# Designing a minibinder against a Clostridium FMN-binding protein

A glycine in a target loop lay at the heart of this site. With no side chain, it left its backbone open to an approaching partner. The target was an FMN-binding domain-containing protein from Clostridium, possibly a single domain of it, and the binder was an 88-residue helical miniprotein.

Target: MKKKIITGILTVATVLALTACGNKSAYKDGEYKATTKGHNADLTVSVKVEKGKIADIKVTEHKETDGIFDSVEEKLIPEIVKNQGTEKAEAISGATVSSNAVKEAVSKALKDAK

Starting binder: SAEAEAAALLKQIAILLKMIKALAKKDPDTYDDEIENQEEDEKELKKKFKKAKKKKDKKAMKKLKKALKEQLDVLKRLFKVMIRKLAQ

Backbone model:
């Protein structure tokens, strides 16, 4: 029984698995936090990356205006996740200041995930 | 039409923003900067409306209608919160 045959088979299987999975990874798995200036106070985000993609974004600390920030959480954040980044995510009209703060914080957090 | 809908949304935004400004006099320190931000966003959408109308740009007008609905929704949410906090 040759050790080389078993090693060769495992090597081929490993390469195929990596090729199938790795070609789509944009980010390193983990949780990344960043803080930026919001409208009234510091704004902190947590970005969760799973399977090489943004899986979730939470704003964990802010003093943005009630009512206005609800639109950012409900509309902007899902768009950032869908786009897998902030550049194509447009600021919410009527929430431009808060939108830009979240985009900046998320972009800052994602620098650590690359 | 998208143009007629956008014009109607602009009127609704103006009315609601006027109501918000009147209510904000009860707590100007909390709301004056936010009202200024809303007025700047409204001004940009009005500018885009005039441009899209002049150029007869149907795609820009459809995108603008979406943005106007967004600002109107934000203003409705803000007004609801302000009523809860300021009307005692």
């Amino acid at each position: 029984m040759k050790k080389k045959i078993i090693t060769g088979i495992l090597t081929v299987a490993t390469v195929l698995a990596l090729t199938a999975c790795g070609n789509k990874s944009a980010y390193k798995d983990g949780e990344y936090k960043a803080t930026t200036k919001g409208h009234n106070a510091d704004l902190t985000v947590s970005v969760k990356v799973e399977k090489g993609k943004i899986a979730d974004i939470k704003v964990t600390e802010h003093k943005e205006t009630d009512g206005i920030f609800d639109s950012v959480e409900e509309k902007l954040i899902p768009e950032i996740v869908k786009n897998q980044g902030t550049e194509k995510a447009e600021a919410i009209s009527g929430a431009t200041v808060s939108s830009n703060a979240v985009k900046e914080a998320v972009s800052k957090a994602l620098k650590d995930a690359k | 039409s998208a143009e007629a809908e956008a014009a109607a949304l602009l009127k609704q935004i103006a009315i609601l923003l006027k109501m918000i400004k009147a209510l904000a006099k009860k707590d100007p320190d909390t709301y004056d900067d936010e009202i200024e931000n809303q007025e700047e966003d409204e001004k940009e959408l009005k500018k885009k409306f005039k441009k899209a109308k002049k150029k007869k740009d149907k795609k820009a007008m459809k995108k603008l209608k979406k943005a106007l609905k967004e600002q109107l929704d934000v203003l409705k949410r803000l007004f609801k919160v302000m009523i809860r906090k300021l009307a005692q």

All structures and binding effects described here were computed, and none was measured.

That glycine, G94, sat between target S93 and A95, just before the helical T96 and V97. From binder helix 2, Q38 and D41 hydrogen-bonded to its backbone, while E70 and Q71 of binder helix 3 bonded to the backbone of target S93. Nearby, binder E34, V74 and L78 surrounded target I68. Each step mutated the running best, initially the starting binder.

## Step 1: Q38Y/A67Q/E70K/Q71M

Computed against the running best, Q38Y/A67Q/E70K/Q71M was strongly negative for binding. Binder Q38, E70 and Q71 had all bonded to the backbone of target S93 or G94, and A67 had grazed S93. The variant could not be placed reliably, so its contacts were unknown. Disturbing several partners of one loop may have been too much, and the mutations were dropped.

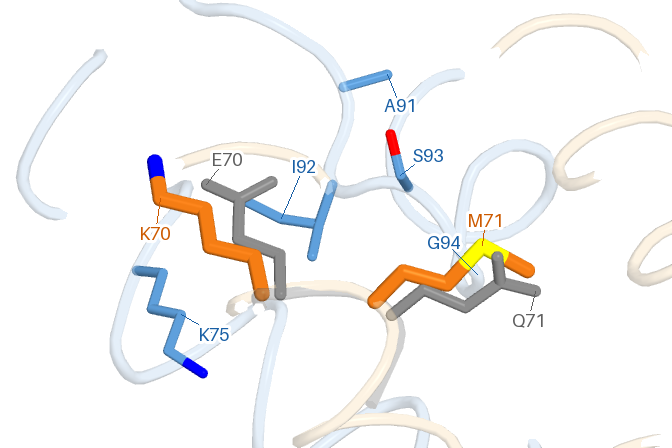
Binder Q71M and E70K near target K75 and A91 to G94, with old side chains gray, new ones orange and target residues blue. The close-ups each come from a single predicted structure, whose polar contacts are dashed; the text counts only contacts that most of the models share.

## Step 2: D41L/L78S

The complex bearing D41L/L78S was predicted to be far looser than with the running best, and the pair was discarded. Binder D41 had hydrogen-bonded to target G94 and T96, and L78 had rested against target I68. No dependable arrangement emerged. Leucine's side chain cannot hydrogen-bond and serine offers little nonpolar surface, so either mutation could have been responsible.

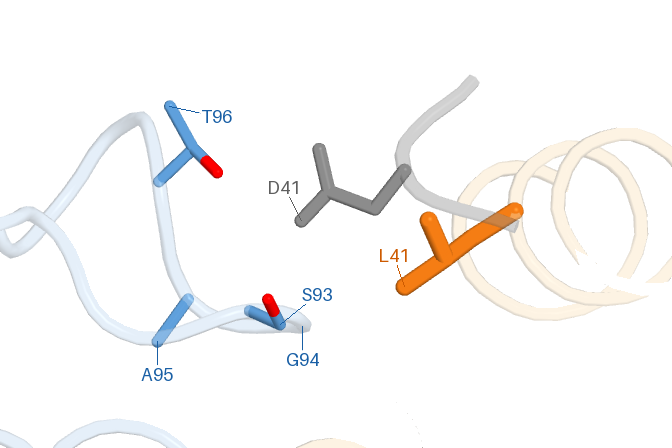
Binder D41L beside target S93, G94, A95 and T96.

## Step 3: K55G/E70Q

With K55G/E70Q, the binder was predicted to be on par with the running best, which stayed in place. Binder position 55 made no lasting target contact in either form. Q70 kept the glutamate's hydrogen bond to the target S93 backbone and also leaned on I92, suggesting that this bond did not need a charged partner.

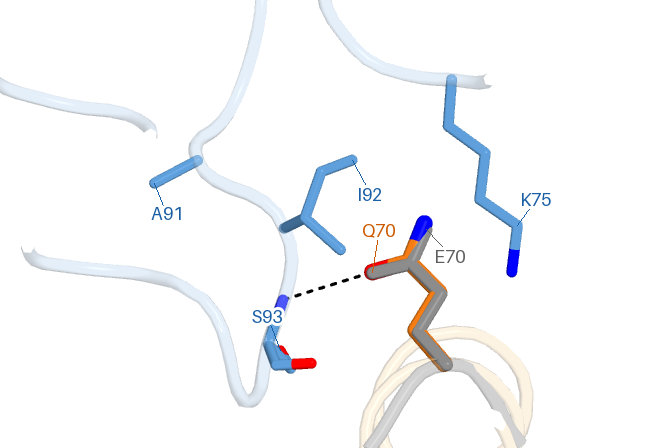
Binder E70Q near target K75, A91, I92 and S93.

## Step 4: A67L/K85L

A67L/K85L was evaluated for binding, and the prediction was neutral. In binder helix 3, L67 only brushed target S93, as alanine had, while L85 gave up the lysine's salt bridge to target D66. That peripheral bridge apparently contributed little. Neither mutation was kept.

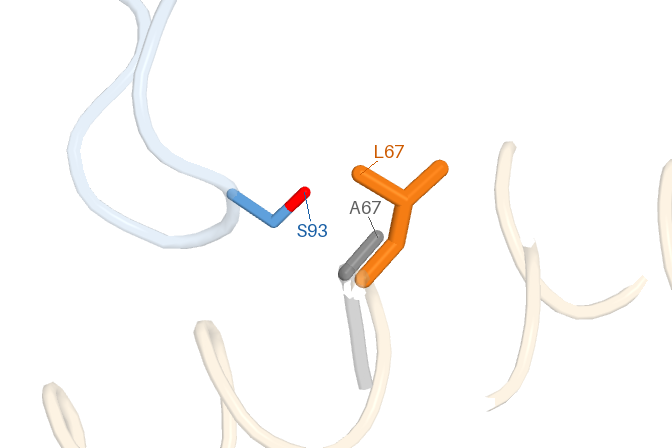
Binder A67L next to target S93.

## Step 5: L45S/A67Y

Compared with the running best, the binder carrying L45S/A67Y showed a predicted loss of affinity and was set aside. Binder S45 lost the leucine's faint contact with target S93, whereas Y67 pressed against S93 and bonded to it through its own backbone. Binder Y31 and E70 also gained packing, on target T65 and S93 respectively. However, binder Q38 and D41 lost their packing on target G94, and D41 its hydrogen bond there, which plausibly outweighed the gains.

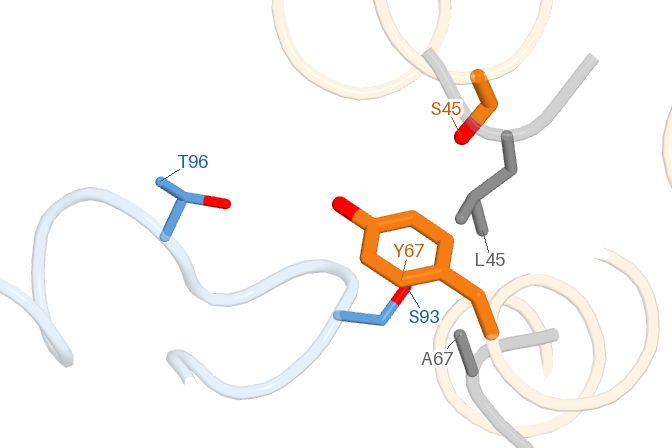
Binder A67Y and L45S with target S93 and T96.

## Step 6: D33N/E34D

D33N/E34D came out positive for computed binding and became the running best. In binder helix 2, position 33 only skimmed target H39 before and after. The shorter D34 retained the hydrogen bond to target T65 and the packing on T65 and I68, and added a hydrogen bond to H39. Binder K85 lost its bridge to target D66. Aspartate may have fitted this polar corner better, although removing the neighboring charge could also have helped.

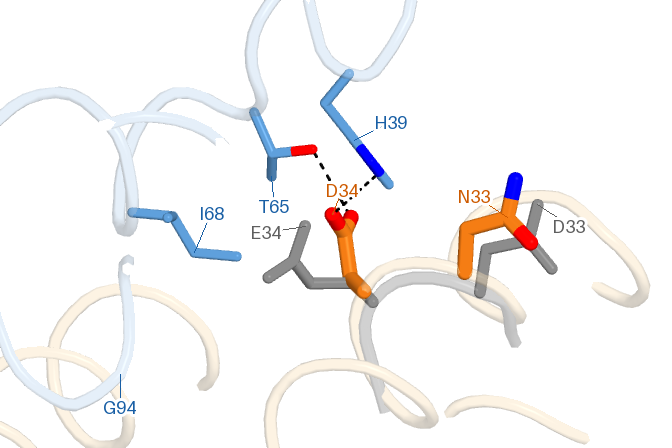
Binder E34D and D33N with target H39, T65, I68 and G94.

## Step 7: D41E/E70Q

The complex with D41E/E70Q was predicted to be about as tight as with the running best, so the pair was not adopted. The longer binder E41 kept the bonds to target G94 and T96, reached the A95 backbone and packed against T96. Binder Q70 added packing on target I92 and S93. Perhaps offsetting this, binder N37 left target V97, and binder R77 came near the similarly charged target K75.

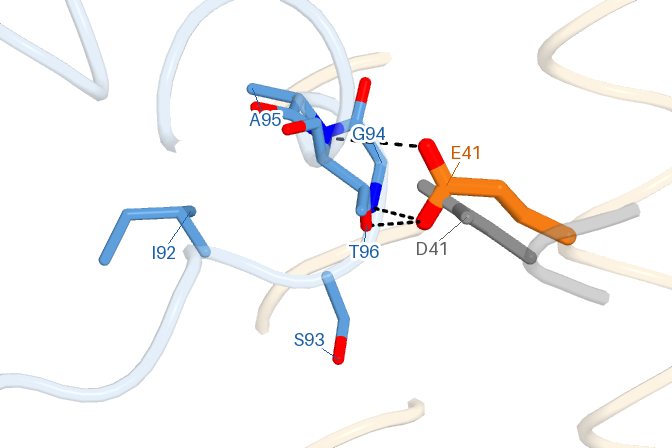
Binder D41E along target I92 to T96.

## Step 8: D34E/D41L/K63I/D73P

D34E/D41L/K63I/D73P gave what was predicted to be a far poorer binder, and it was abandoned. Binder D34 had bonded to target H39 and T65, and D41 to G94 and T96. Binder K63 and D73 had formed salt bridges with target E90 and K75, respectively. No trustworthy placement was found. Lost polar partners and a proline inside helix 3 were both plausible causes.

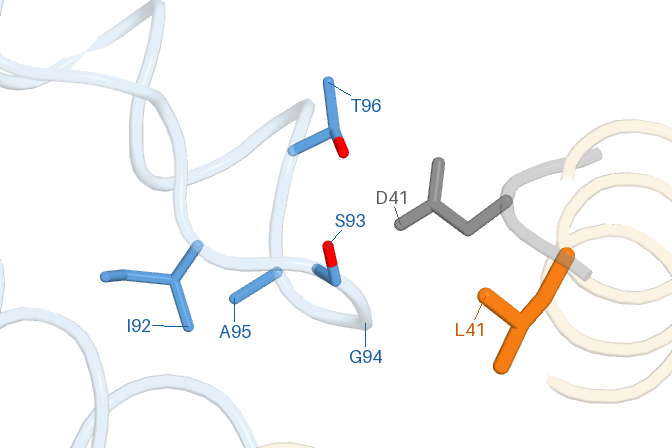
Binder D41L near target I92 to T96, with the variant laid onto the earlier design's pose.

## Step 9: Y31F/K63N/E70A/R77E

For Y31F/K63N/E70A/R77E, the predicted effect on binding was strongly unfavorable. Binder F31 lost a light touch on target T65, N63 lost the bridge to target E90, and A70 lost the bond to target S93. Binder E77 still lay against target G67, but traded arginine's salt bridge with target E74 for a position near the acidic target D70. Charge repulsion probably compounded the losses, despite new packing of binder D41 on target T96. Nothing was carried forward.

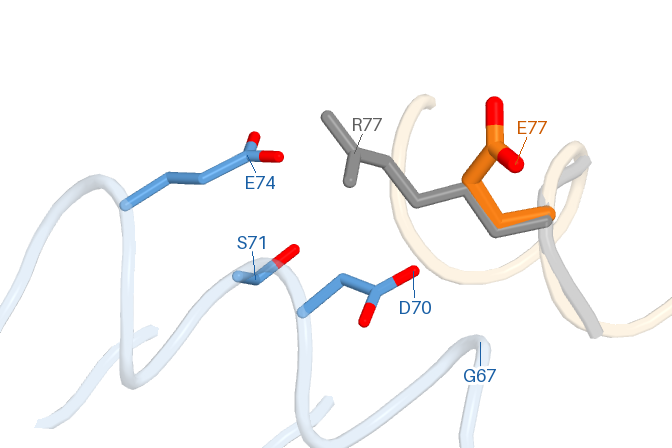
Binder R77E among target G67, D70, S71 and E74.

## Step 10: N33D/Q38H/K63Y/V81L

Relative to the running best, N33D/Q38H/K63Y/V81L showed a large loss of predicted affinity and was rejected. Binder Q38 had bonded to target G94 and K63 had paired with target E90, while N33 lightly touched target H39, and V81 target D66 and G67. The new binding geometry was uncertain. As in step 1, a ring at binder position 38 may have fitted poorly against the glycine, though other mutations accompanied it both times.

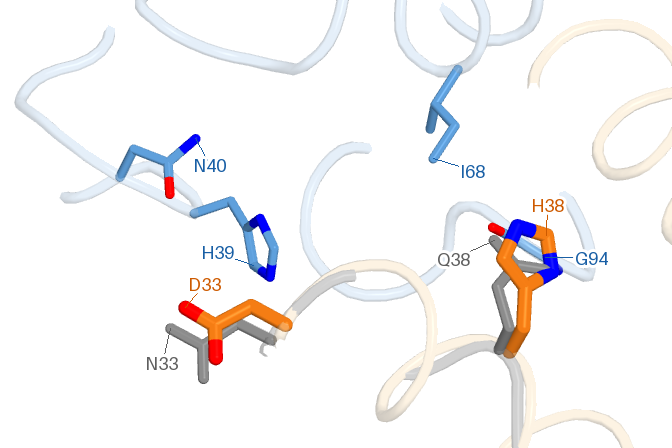
Binder Q38H and N33D near target H39, N40, I68 and G94.

## Step 11: D73P/R77Q

The computed outcome of D73P/R77Q was strongly negative for binding, leaving the running best unchanged. Binder D73 and R77 had formed complementary salt bridges with target K75 and E74, respectively. The variant lacked both charges and yielded no convincing complex. Proline, which has no backbone amide hydrogen, may also have distorted helix 3.

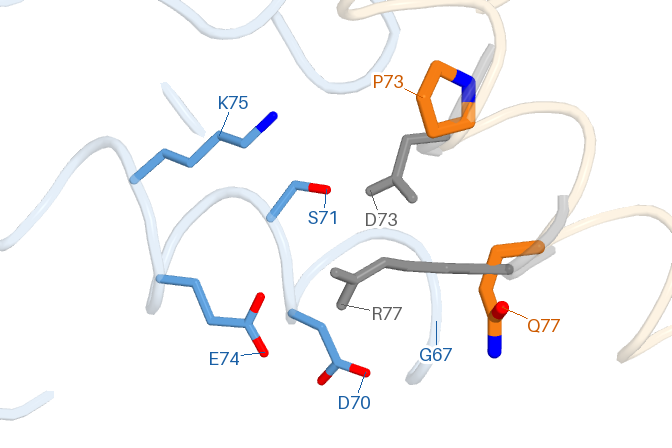
Binder R77Q and D73P facing target G67, D70, S71, E74 and K75.

## Step 12: V74I/R77E

The complex bearing V74I/R77E was expected to be looser than with the running best, and it was not kept. Binder I74 preserved valine's packing on target I68 and G94 and also reached target S71, while binder D41 gained a bond to the target A95 backbone. But binder E77 could not pair with target E74, and binder D73 lost its bridge to target K75. The missing salt bridges seemed the likeliest explanation.

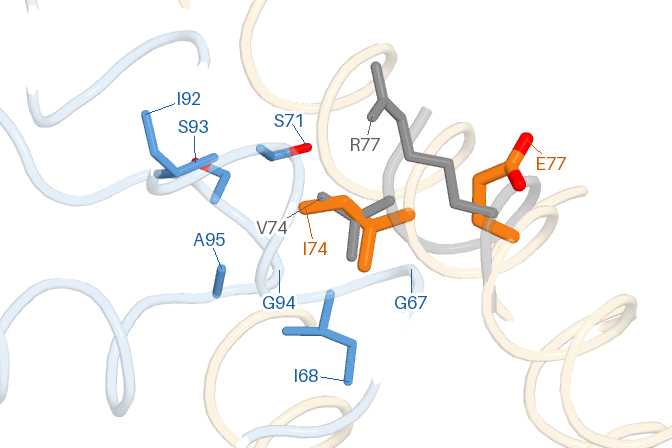
Binder V74I and R77E with target G67, I68, S71 and I92 to A95.

## Step 13: L17I/N37Q/D41E/E70Q

L17I/N37Q/D41E/E70Q was predicted to make a better binder, and it became the running best. Binder E41 and Q70 kept their predecessors' hydrogen bonds and added packing, E41 on target T96 and Q70 on I92 and S93. Binder Q37 gave up a bond to target H39 but stayed against V97. Binder R77 gained a bond to target S71, while also approaching target K75.

D41E/E70Q alone had been neutral in step 7, where the V97 contact was lost, so the longer Q37 may have helped by preserving it. L17I, in helix 1 with no persistent target contact, could still have contributed indirectly.

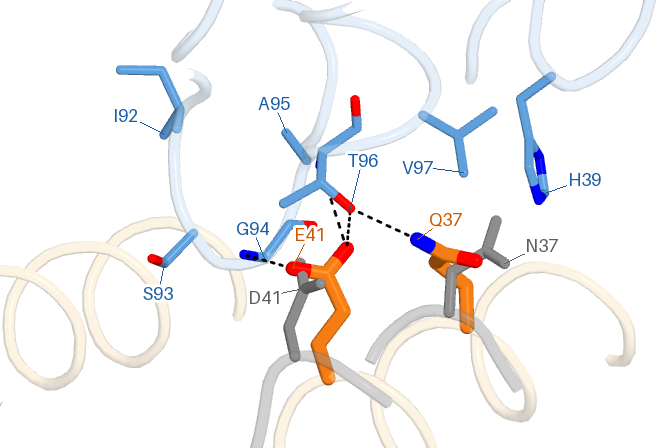
Binder D41E and N37Q with target H39 and I92 to V97.

## Step 14: N33S/Q37F/E41L/Q70A

The prediction for N33S/Q37F/E41L/Q70A was strongly unfavorable, and the set was dropped. Binder L41 and A70 lost the hydrogen bonds to target G94, T96 and S93, and S33 no longer brushed target H39. Binder Q38 and Q71 also lost packing on the glycine loop. Binder F37 covered target G94 and V97, and binder A67 gained a backbone bond to S93, but these apparently could not replace the polar network.

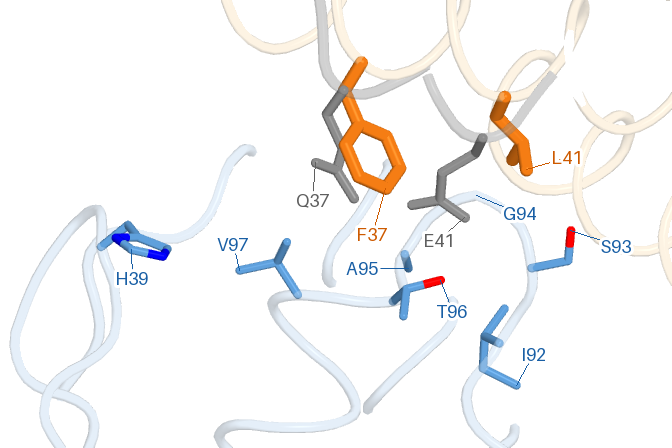
Binder E41L and Q37F with target H39 and I92 to V97.

## Step 15: D27L/T30N/E36A/L45N

Against the running best, the binder carrying D27L/T30N/E36A/L45N showed a drop in modelled affinity and was not retained. None of these binder positions, in helix 2 and the preceding loop, held a stable target contact before or after. Binder E41 lost its packing on target T96, but the contacts otherwise left the result unexplained.

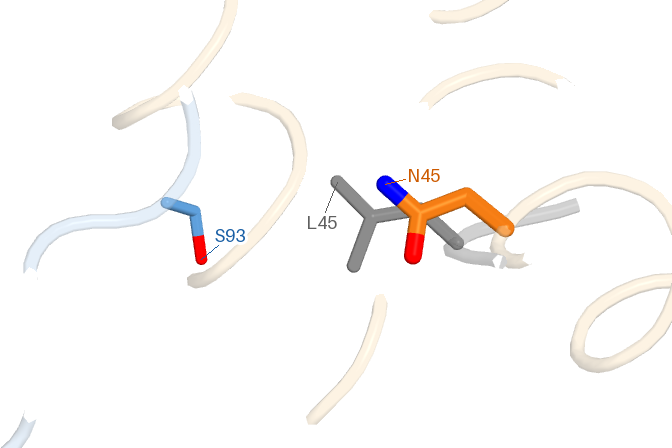
Binder L45N near target S93.

## Step 16: N33I/E41F/Q70N/L78Y

N33I/E41F/Q70N/L78Y was computed to be strongly negative for binding and was discarded. Binder E41 had bonded to target G94 and T96, Q70 had bonded to S93, L78 had packed against I68, and N33 had grazed H39. The variant's position on the target was unresolved. Phenylalanine could not supply the glutamate's hydrogen bonds, and tyrosine may have crowded I68, but neither was tested alone.

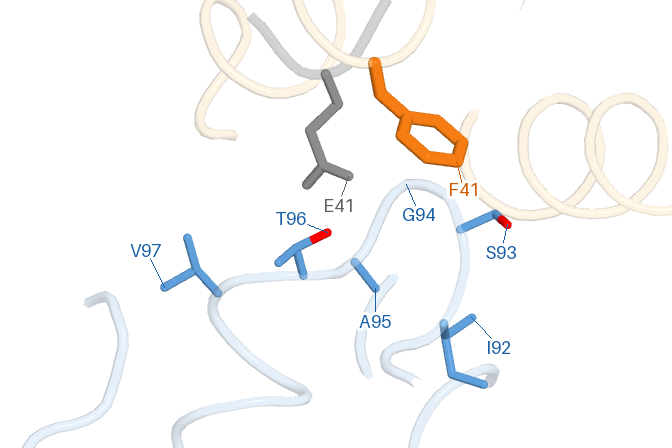
Binder E41F beside target I92 to V97.

## The final design and what the target wanted

The overall best was the design from step 13, which carried L17I/D33N/E34D/N37Q/D41E/E70Q. It was predicted to bind far better than the start, with a confidently modelled interface.

Final binder: SAEAEAAALLKQIAILIKMIKALAKKDPDTYDNDIEQQEEEEKELKKKFKKAKKKKDKKAMKKLKKALKQQLDVLKRLFKVMIRKLAQ

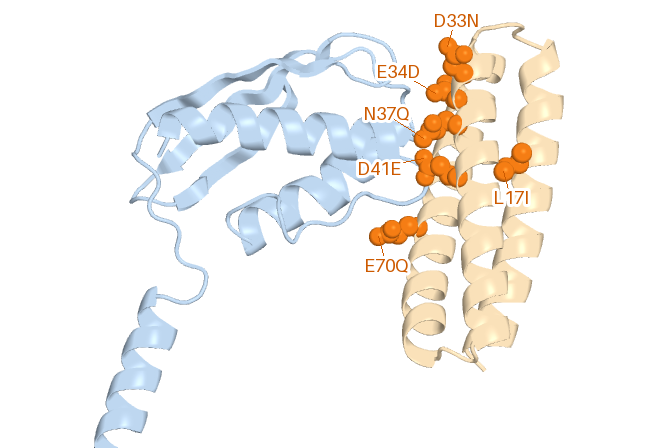
The whole final complex, with the target pale blue, the binder pale orange and side chains that differ from the start as orange spheres.

The predictions favored polar partners for the target's S93 to T96 stretch: an acid at binder position 41, glutamine at 38 and 71, and glutamine or glutamate at 70. Around these, they favored binder D34 at target T65, Q37 against target V97, and the aliphatic V74 and L78 on target I68. Binder D73 and R77 supplied opposite charges for target K75 and E74, whereas the bridge from binder K85 appeared dispensable.

The predictions disfavored variants with a hydrophobic residue at binder position 41, a ring at 38, alanine at 70, proline at 73, serine or tyrosine at 78, or no arginine at 77. These mutations always came with others, so each warning remained an inference. Overall, the predictions favored conservative changes that preserved the hydrogen bonds to the backbone around target G94.